Researcher: The target is the protein translation factor SUI1 homolog from Halobacteria.

Target sequence: MGEDKDISDVSGLPDELGIDEDLGRAEQRLAVRVEERTYGKAMTIVEGFDDSSVDVGDLASTLKSRLATGGTVDEGRIELQGDHRERVGEILRDEGFNVGE

Starting binder: MEEETKLLIKKAIKTVKEEKKFQEILFNYIDSNGKELKIGADIFIDKNGTLEINAFDIKEKKDYGLNVNPDGTKKVYAEDDEGKELIEEIKKAI

Backbone model:
């Protein structure tokens, strides 16, 4: 009975107004790393998403546009073509994310 | 671009569309100056349905790309003239 009463703390706030999105960004500690693939190809990986209110696909589209590069979402991670470690970190922090390192 | 390379690209795209499966292909490309480029290309469809062809110049370590959106619009990612030429040839081949 008391365990079911937790609905008022979160459910009383409409997430459509951006409140949940702000909380989700602040709660996630993202990691940005570079992975070297075959032929010395660099890939920038963004990980640490917990499948919350953050739309990883939309964020990936934003990063691809700002970096003018290709990329996709795979297994809940954003994979971007090239070594964009520093710039991705800057963009993510500007978007309100907590980024490690 | 050589016809064999065009067929390789088309077959990879068909496989990606039919099997939803990442494809990696390797090919050589002779540019308009006679320079031979060695290209590793990654081909896949992202979560938005966009076909991505990400071309990597193995020797120069440069990344280029072509995105084909579901509505048919295309976006080119190439910061130098060599990459622009390659991507335009890829665009013509698909």
């Amino acid at each position: 009975m008391g365990e079911d009463k937790d609905i008022s703390d979160v459910s009383g706030l409409p997430d459509e107004l951006g409140i949940d999105e702000d909380l989700g960004r602040a709660e996630q500690r993202l990691a940005v790393r570079v992975e070297e693939r075959t032929y010395g190809k660099a890939m920038t990986i963004v990980e640490g998403f917990d499948d919350s209110s953050v739309d990883v696909g939309d964020l990936a589209s934003t990063l691809k546009s700002r970096l003018a590069t290709g990329g996709t979402v795979d297994e809940g991670r954003i994979e971007l073509q090239g070594d964009h470690r520093e710039r991705v970190g800057e963009i993510l922090r500007d978007e309100g994310f907590n980024v490690g390192e | 671009m050589e016809e064999e390379t065009k067929l390789l690209i088309k077959k990879a795209i068909k496989t990606v569309k039919e099997e939803k499966k990442f494809q990696e292909i390797l090919f050589n490309y002779i540019d308009s100056n006679g320079k031979e480029l060695k290209i590793g290309a990654d081909i896949f469809i992202d979560k938005n349905g966009t076909l991505e062809i990400n071309a990597f110049d193995i020797k120069e370590k440069k990344d280029y790309g072509l995105n084909v959106n579901p509505d048919g619009t295309k976006k080119v990612y190439a910061e130098d003239d060599e990459g622009k030429e390659l991507i335009e040839e890829i665009k013509k081949a698909i």

Modeller: All structures and binding outcomes here are predictions, untested by experiment.

Researcher: What does p.Asp46Asn/p.Asn54Glu/p.Phe56Asp do to the binder?

Modeller: It is predicted to diminish binding. Originally, Asp46 forms a salt bridge with target Lys64, Asn54 meets target Gln81, and Phe56 covers target Tyr39, Gly40 and Lys41. Losing a charge pair and an aromatic face may hurt, but no reliable pose emerges.

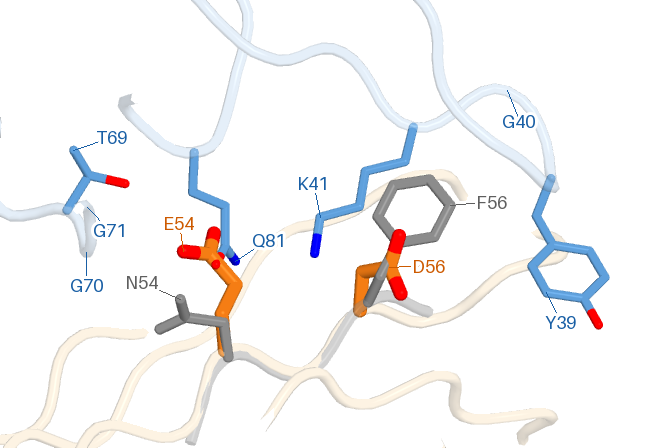
Binder changes p.Asn54Glu/p.Phe56Asp are overlaid on the earlier pose, with old side chains gray, new ones orange, and target residues, including Tyr39, Lys41 and Gln81, blue. Dashes in these pictures mark polar contacts in a single prediction; the discussion ignores those that don't recur across predictions.

Researcher: And p.Asn54Met/p.Phe56His/p.Lys61Phe?

Modeller: This design is less likely to bind, by the model, and its placement is uncertain. Phenylalanine cannot reproduce binder Lys61's hydrogen bond to the target's Tyr39 backbone, and polar histidine may pack less well than binder Phe56.

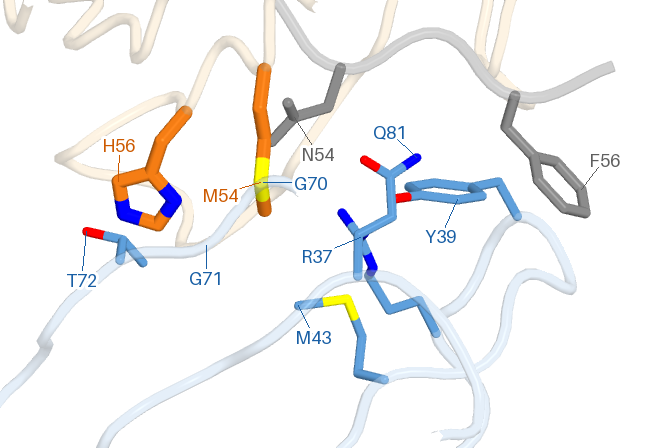
Changes p.Asn54Met/p.Phe56His appear with target Tyr39 and Gln81.

Researcher: What about p.Leu26Trp/p.Asn54His/p.Ala55Tyr?

Modeller: The modelled interface deteriorates. Binder Leu26 originally rests against target Tyr39, while Asn54 contacts target Gln81 and Ala55 grazes it. Larger rings could crowd these surfaces, though there is no dependable pose to check.

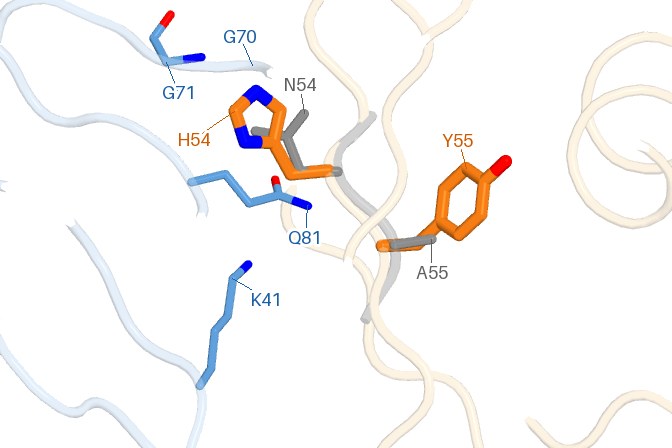
Changes p.Asn54His/p.Ala55Tyr are overlaid on the earlier pose beside target Lys41 and Gln81.

Researcher: And p.Gly40Tyr/p.Glu52His/p.Asn54Asp?

Modeller: The modelled interface improves, making this the best design so far. On the binder's second strand, Tyr40 reaches target Thr38 and Tyr39, where glycine has no lasting contact. On the third, Asp54 adds a hydrogen bond to target Gln81, although His52 gives up glutamate's bonds to target Lys64 and Gly71. Binder Glu79 gains contact with target Ala68, while binder Glu24 loses its bond to target Thr38. No single change can take the credit.

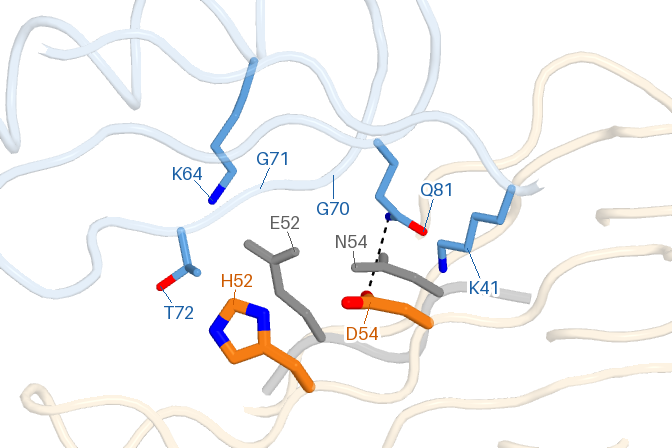
Changes p.Glu52His/p.Asn54Asp appear with target Lys64, Gly71 and Gln81.

Researcher: From there, what does p.Asp54Ser do?

Modeller: It is predicted to diminish binding. Serine hydrogen-bonds to target Lys41 and Gln81 but lacks aspartate's packing against Gln81, suggesting that close fit matters more here than an added bond.

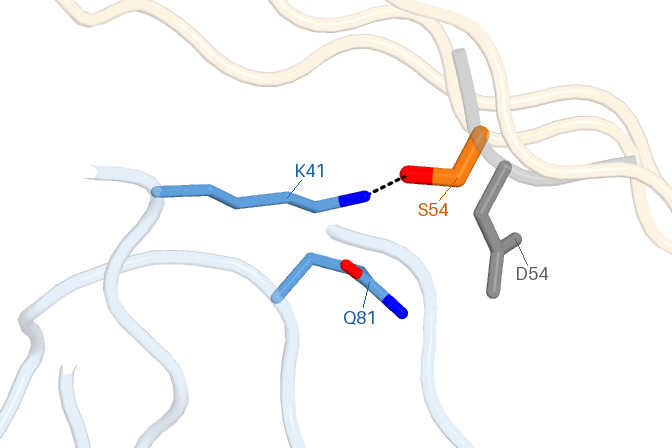
Change p.Asp54Ser appears with target Lys41 and Gln81.

Researcher: And p.Asp54Asn/p.Pro70Lys/p.Glu79Lys?

Modeller: These changes are predicted to boost binding and are carried forward. The binder's loop residue Lys79 keeps contact with target Ala68 and donates a hydrogen bond to the target's Leu67 backbone, which a carboxylate cannot do. Binder Asn54 still lies against target Gln81 without the hydrogen bond, binder Lys70 makes no consistent contact, and binder Asp42 loses its salt bridge to target Lys41. The individual contributions remain unresolved.

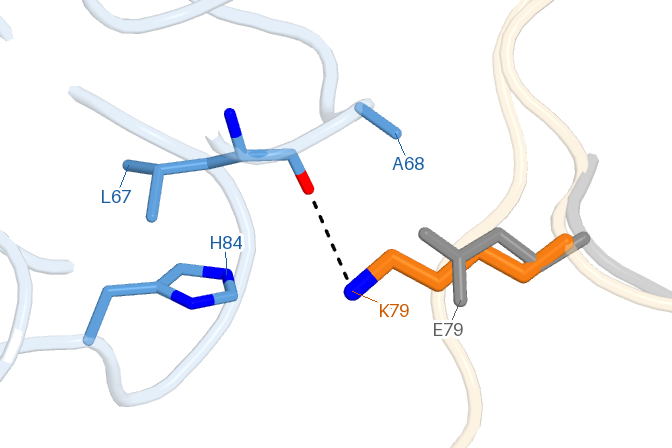
Change p.Glu79Lys appears with target Leu67, Ala68 and His84.

Researcher: How does p.Phe44Trp/p.Asn67Glu/p.Tyr77Thr fare?

Modeller: By the model, it is far less likely to bind, and it cannot be placed reliably. Beforehand, binder Phe44 meets target Thr72, binder Asn67 brushes target Lys64, and binder Tyr77 spans target Lys64, Ala68, Thr69 and Gly70. Threonine is probably too small to cover that patch.

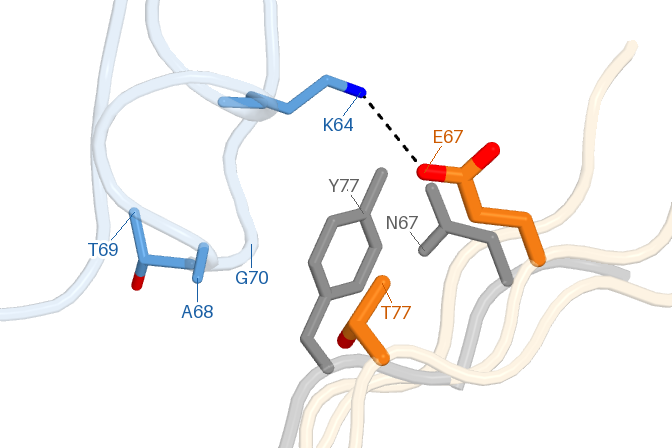
Changes p.Asn67Glu/p.Tyr77Thr appear with target Lys64, Ala68 and Thr69.

Researcher: What about p.Gly65Thr?

Modeller: The modelled interface improves greatly, so this becomes the best design so far. On the binder's fourth strand, threonine settles against target Gly70, where the original glycine makes no stable contact. Target Gly70 has no side chain, so threonine plausibly fills space over its backbone, and it also suits a strand better than glycine. Binder Asn67 gains a hydrogen bond to target Lys64 and binder Tyr40 regains contact with target Thr38, though binder Lys79 loses its backbone partner.

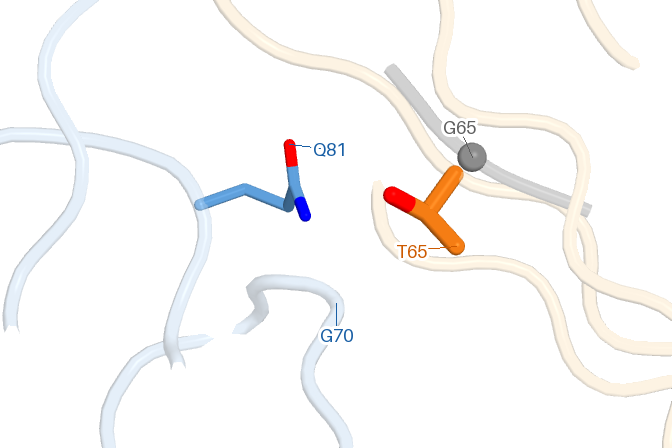
Change p.Gly65Thr appears with target Gly70 and Gln81.

Researcher: And p.Lys61Leu/p.Asn67Tyr/p.Tyr77His?

Modeller: Predicted binding diminishes sharply, with no trustworthy pose. The changes replace the hydrogen-bond partners of target Tyr39 and Lys64 and shrink the ring over target Ala68 and Thr69. Any of these could contribute.

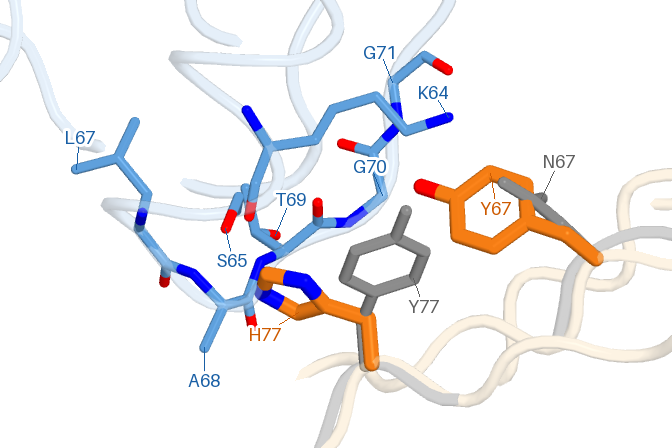
Changes p.Asn67Tyr/p.Tyr77His are overlaid on the earlier pose near target Lys64 and Ala68.

Researcher: What happens with p.Asn54His/p.Asn67Asp/p.Tyr77Asp?

Modeller: The modelled interface deteriorates badly, leaving the new contacts unknown. Aspartate is probably a poor substitute for binder Tyr77's broad ring, being small and costly to bury. The partners of target Gln81 and Lys64 change too.

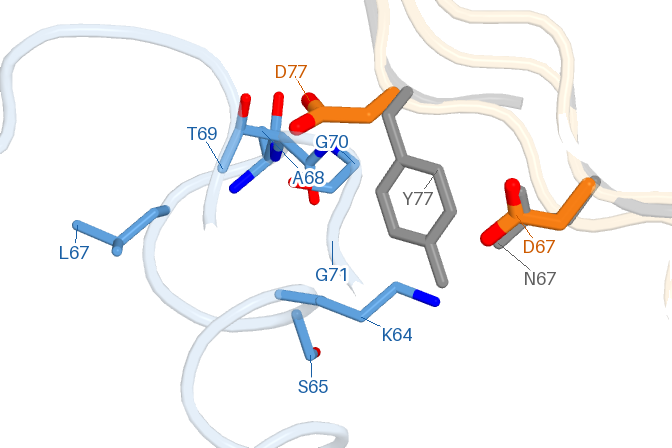
Changes p.Asn67Asp/p.Tyr77Asp are overlaid on the earlier pose near target Lys64, Ala68 and Thr69.

Researcher: And p.Leu26Val/p.Asp46Leu/p.His52Glu?

Modeller: The model rates binding much less likely. Val26 still meets target Tyr39, Leu46 remains marginal like the aspartate it replaces, and Glu52 trades histidine's glancing contacts for a hydrogen bond to target Gln81. Losses elsewhere may explain the result: binder Phe44 leaves target Thr72, binder Asn67 loses its bond to target Lys64, and target Lys41 switches its salt bridge from binder Asp63 to Asp42.

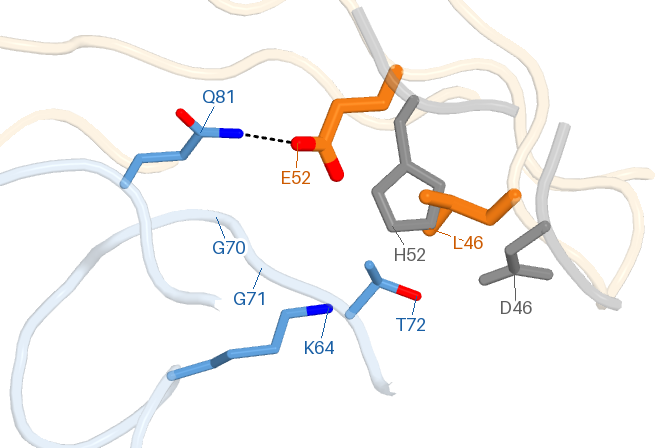
Changes p.Asp46Leu/p.His52Glu appear with target Gly71, Thr72 and Gln81.

Researcher: What about p.Leu26Tyr/p.Phe44Asn/p.Tyr77Asn?

Modeller: This is predicted to diminish binding greatly, and no clear pose results. Small amides replace the rings lying on target Thr72 and around target Ala68, probably sacrificing packing, while the residue facing target Tyr39 grows.

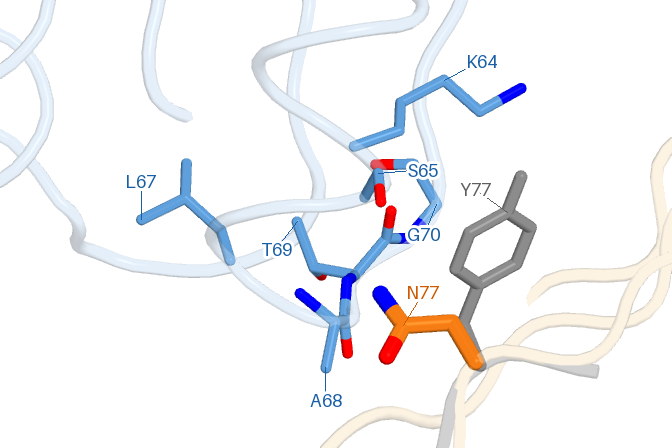
Change p.Tyr77Asn is overlaid on the earlier pose near target Lys64, Ala68 and Thr69.

Researcher: And p.Asn54Ser alone?

Modeller: The modelled interface deteriorates markedly. Asparagine's packing against target Gln81 gives way to a hydrogen bond from serine's backbone to target Lys41. Binder Asp42 pairs with target Arg37 and Lys41, and binder Lys79 bonds to target Leu67 again, but binder Asp63 loses its salt bridge. The added polar contacts apparently do not compensate.

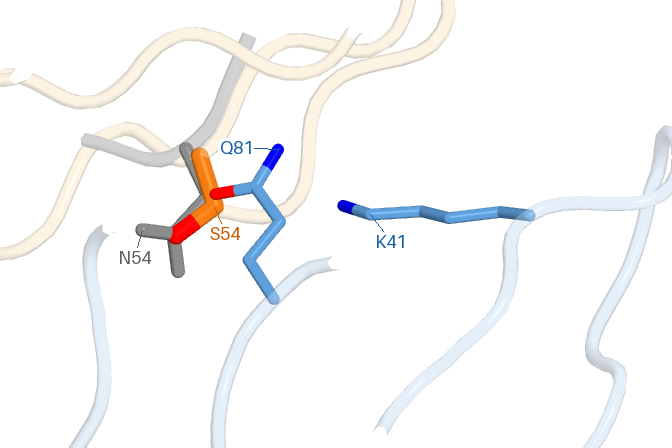
Change p.Asn54Ser appears with target Lys41 and Gln81.

Researcher: What about p.Asn54His?

Modeller: It is far less likely to bind, by the model. Histidine keeps the packing against target Gln81, so that contact alone is insufficient. Target Lys41 again switches from binder Asp63 to Asp42, and binder Asn67 loses its hydrogen bond, suggesting that the ring disturbs the surrounding network.

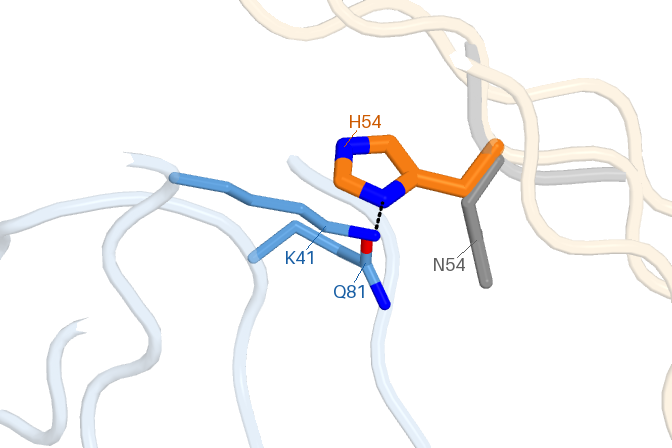
Change p.Asn54His appears with target Lys41 and Gln81.

Researcher: And p.Phe56Glu/p.Asp63Thr/p.Asn67Tyr?

Modeller: Predicted binding diminishes steeply, and the binder adopts another pose. These positions abandon target Tyr39, Lys41, Gln81 and Lys64. Instead, Glu56 forms a salt bridge with target Arg29, Thr63 skims that arginine, and Tyr67 bonds to the target's Ala26 backbone. The move suggests that the original site has lost important anchors.

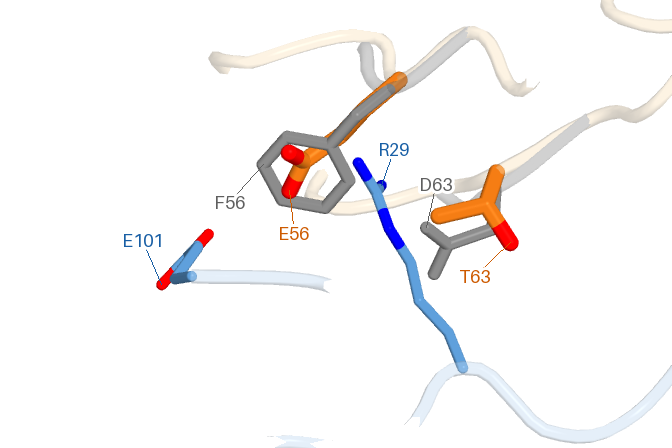
Changes p.Phe56Glu/p.Asp63Thr appear with target Arg29 and Glu101, with the old binder overlaid on the new pose.

Researcher: What does p.Phe56Asp do by itself?

Modeller: It is predicted to diminish binding severely, leaving no credible pose. Phenylalanine lies against target Tyr39 and Lys41. An acid might seem a good partner for lysine, but this spot appears to need a broad nonpolar face.

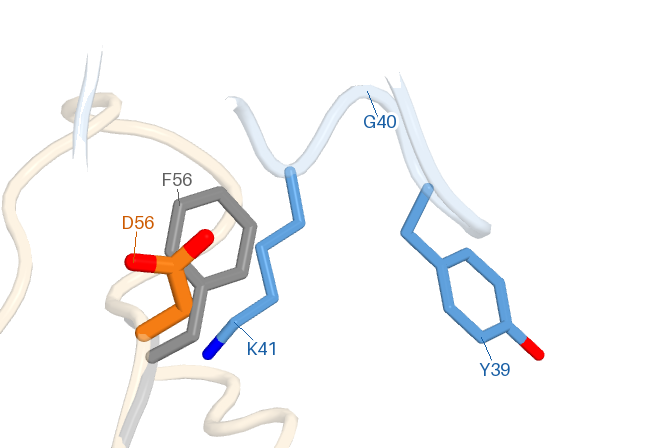
Change p.Phe56Asp appears with target Tyr39, Gly40 and Lys41.

Researcher: And p.Asn54Tyr/p.Lys61Tyr/p.Asp63Thr?

Modeller: The modelled interface deteriorates substantially. Tyr54 and Thr63 retain contact with target Gln81, and Tyr54 also reaches target Gly70 and bonds to the Gly71 backbone. However, Tyr61 swaps the bond to target Tyr39 for contact with target Gly40, target Lys41 pairs with binder Asp42 instead, and binder Asn67 loses its hydrogen bond. These losses may outweigh the new packing.

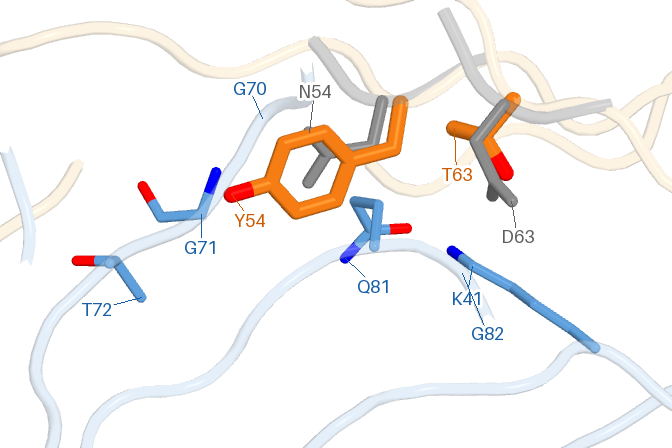
Changes p.Asn54Tyr/p.Asp63Thr appear with target Lys41, Gly71 and Gln81.

Researcher: Which design is best overall?

Modeller: The one carrying p.Gly40Tyr/p.Glu52His/p.Gly65Thr/p.Pro70Lys/p.Glu79Lys. By the model, it has a confident interface and is far more likely to bind than the starting binder.

Final sequence: MEEETKLLIKKAIKTVKEEKKFQEILFNYIDSNGKELKIYADIFIDKNGTLHINAFDIKEKKDYTLNVNKDGTKKVYAKDDEGKELIEEIKKAI

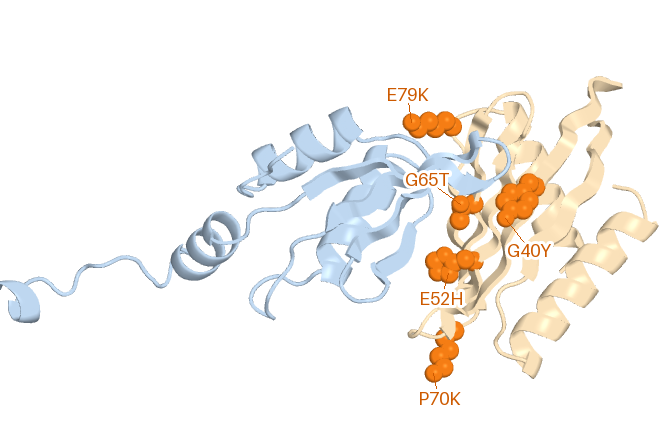
The final complex shows the target in pale blue and the binder in pale orange, with side chains that differ from the start as orange spheres.

Researcher: What does this target want from a binder?

Modeller: The predictions favor a sheet offering aromatic and nonpolar surfaces. Binder Leu26, Tyr40, Phe56 and Ile58 gather around target Tyr39, binder Phe44 meets target Thr72, and binder Tyr77 covers target Lys64 and Ala68 through Gly70, with binder Lys79 also against that alanine. A small branched side chain, binder Thr65, fits over target Gly70.

They also favor particular polar partners, pairing binder Asn54 with target Gln81, Lys61 with the target's Tyr39 backbone, Asp63 with target Lys41, and Asn67 with target Lys64. Single changes support binder Asn54, Phe56 and Thr65, while the rest is inferred from contacts and combined changes.

On the binder, the predictions argue against serine or histidine at 54, an acid at 56, and probably smaller residues at 77. New hydrogen bonds or salt bridges are no guarantee of improvement when they displace existing contacts.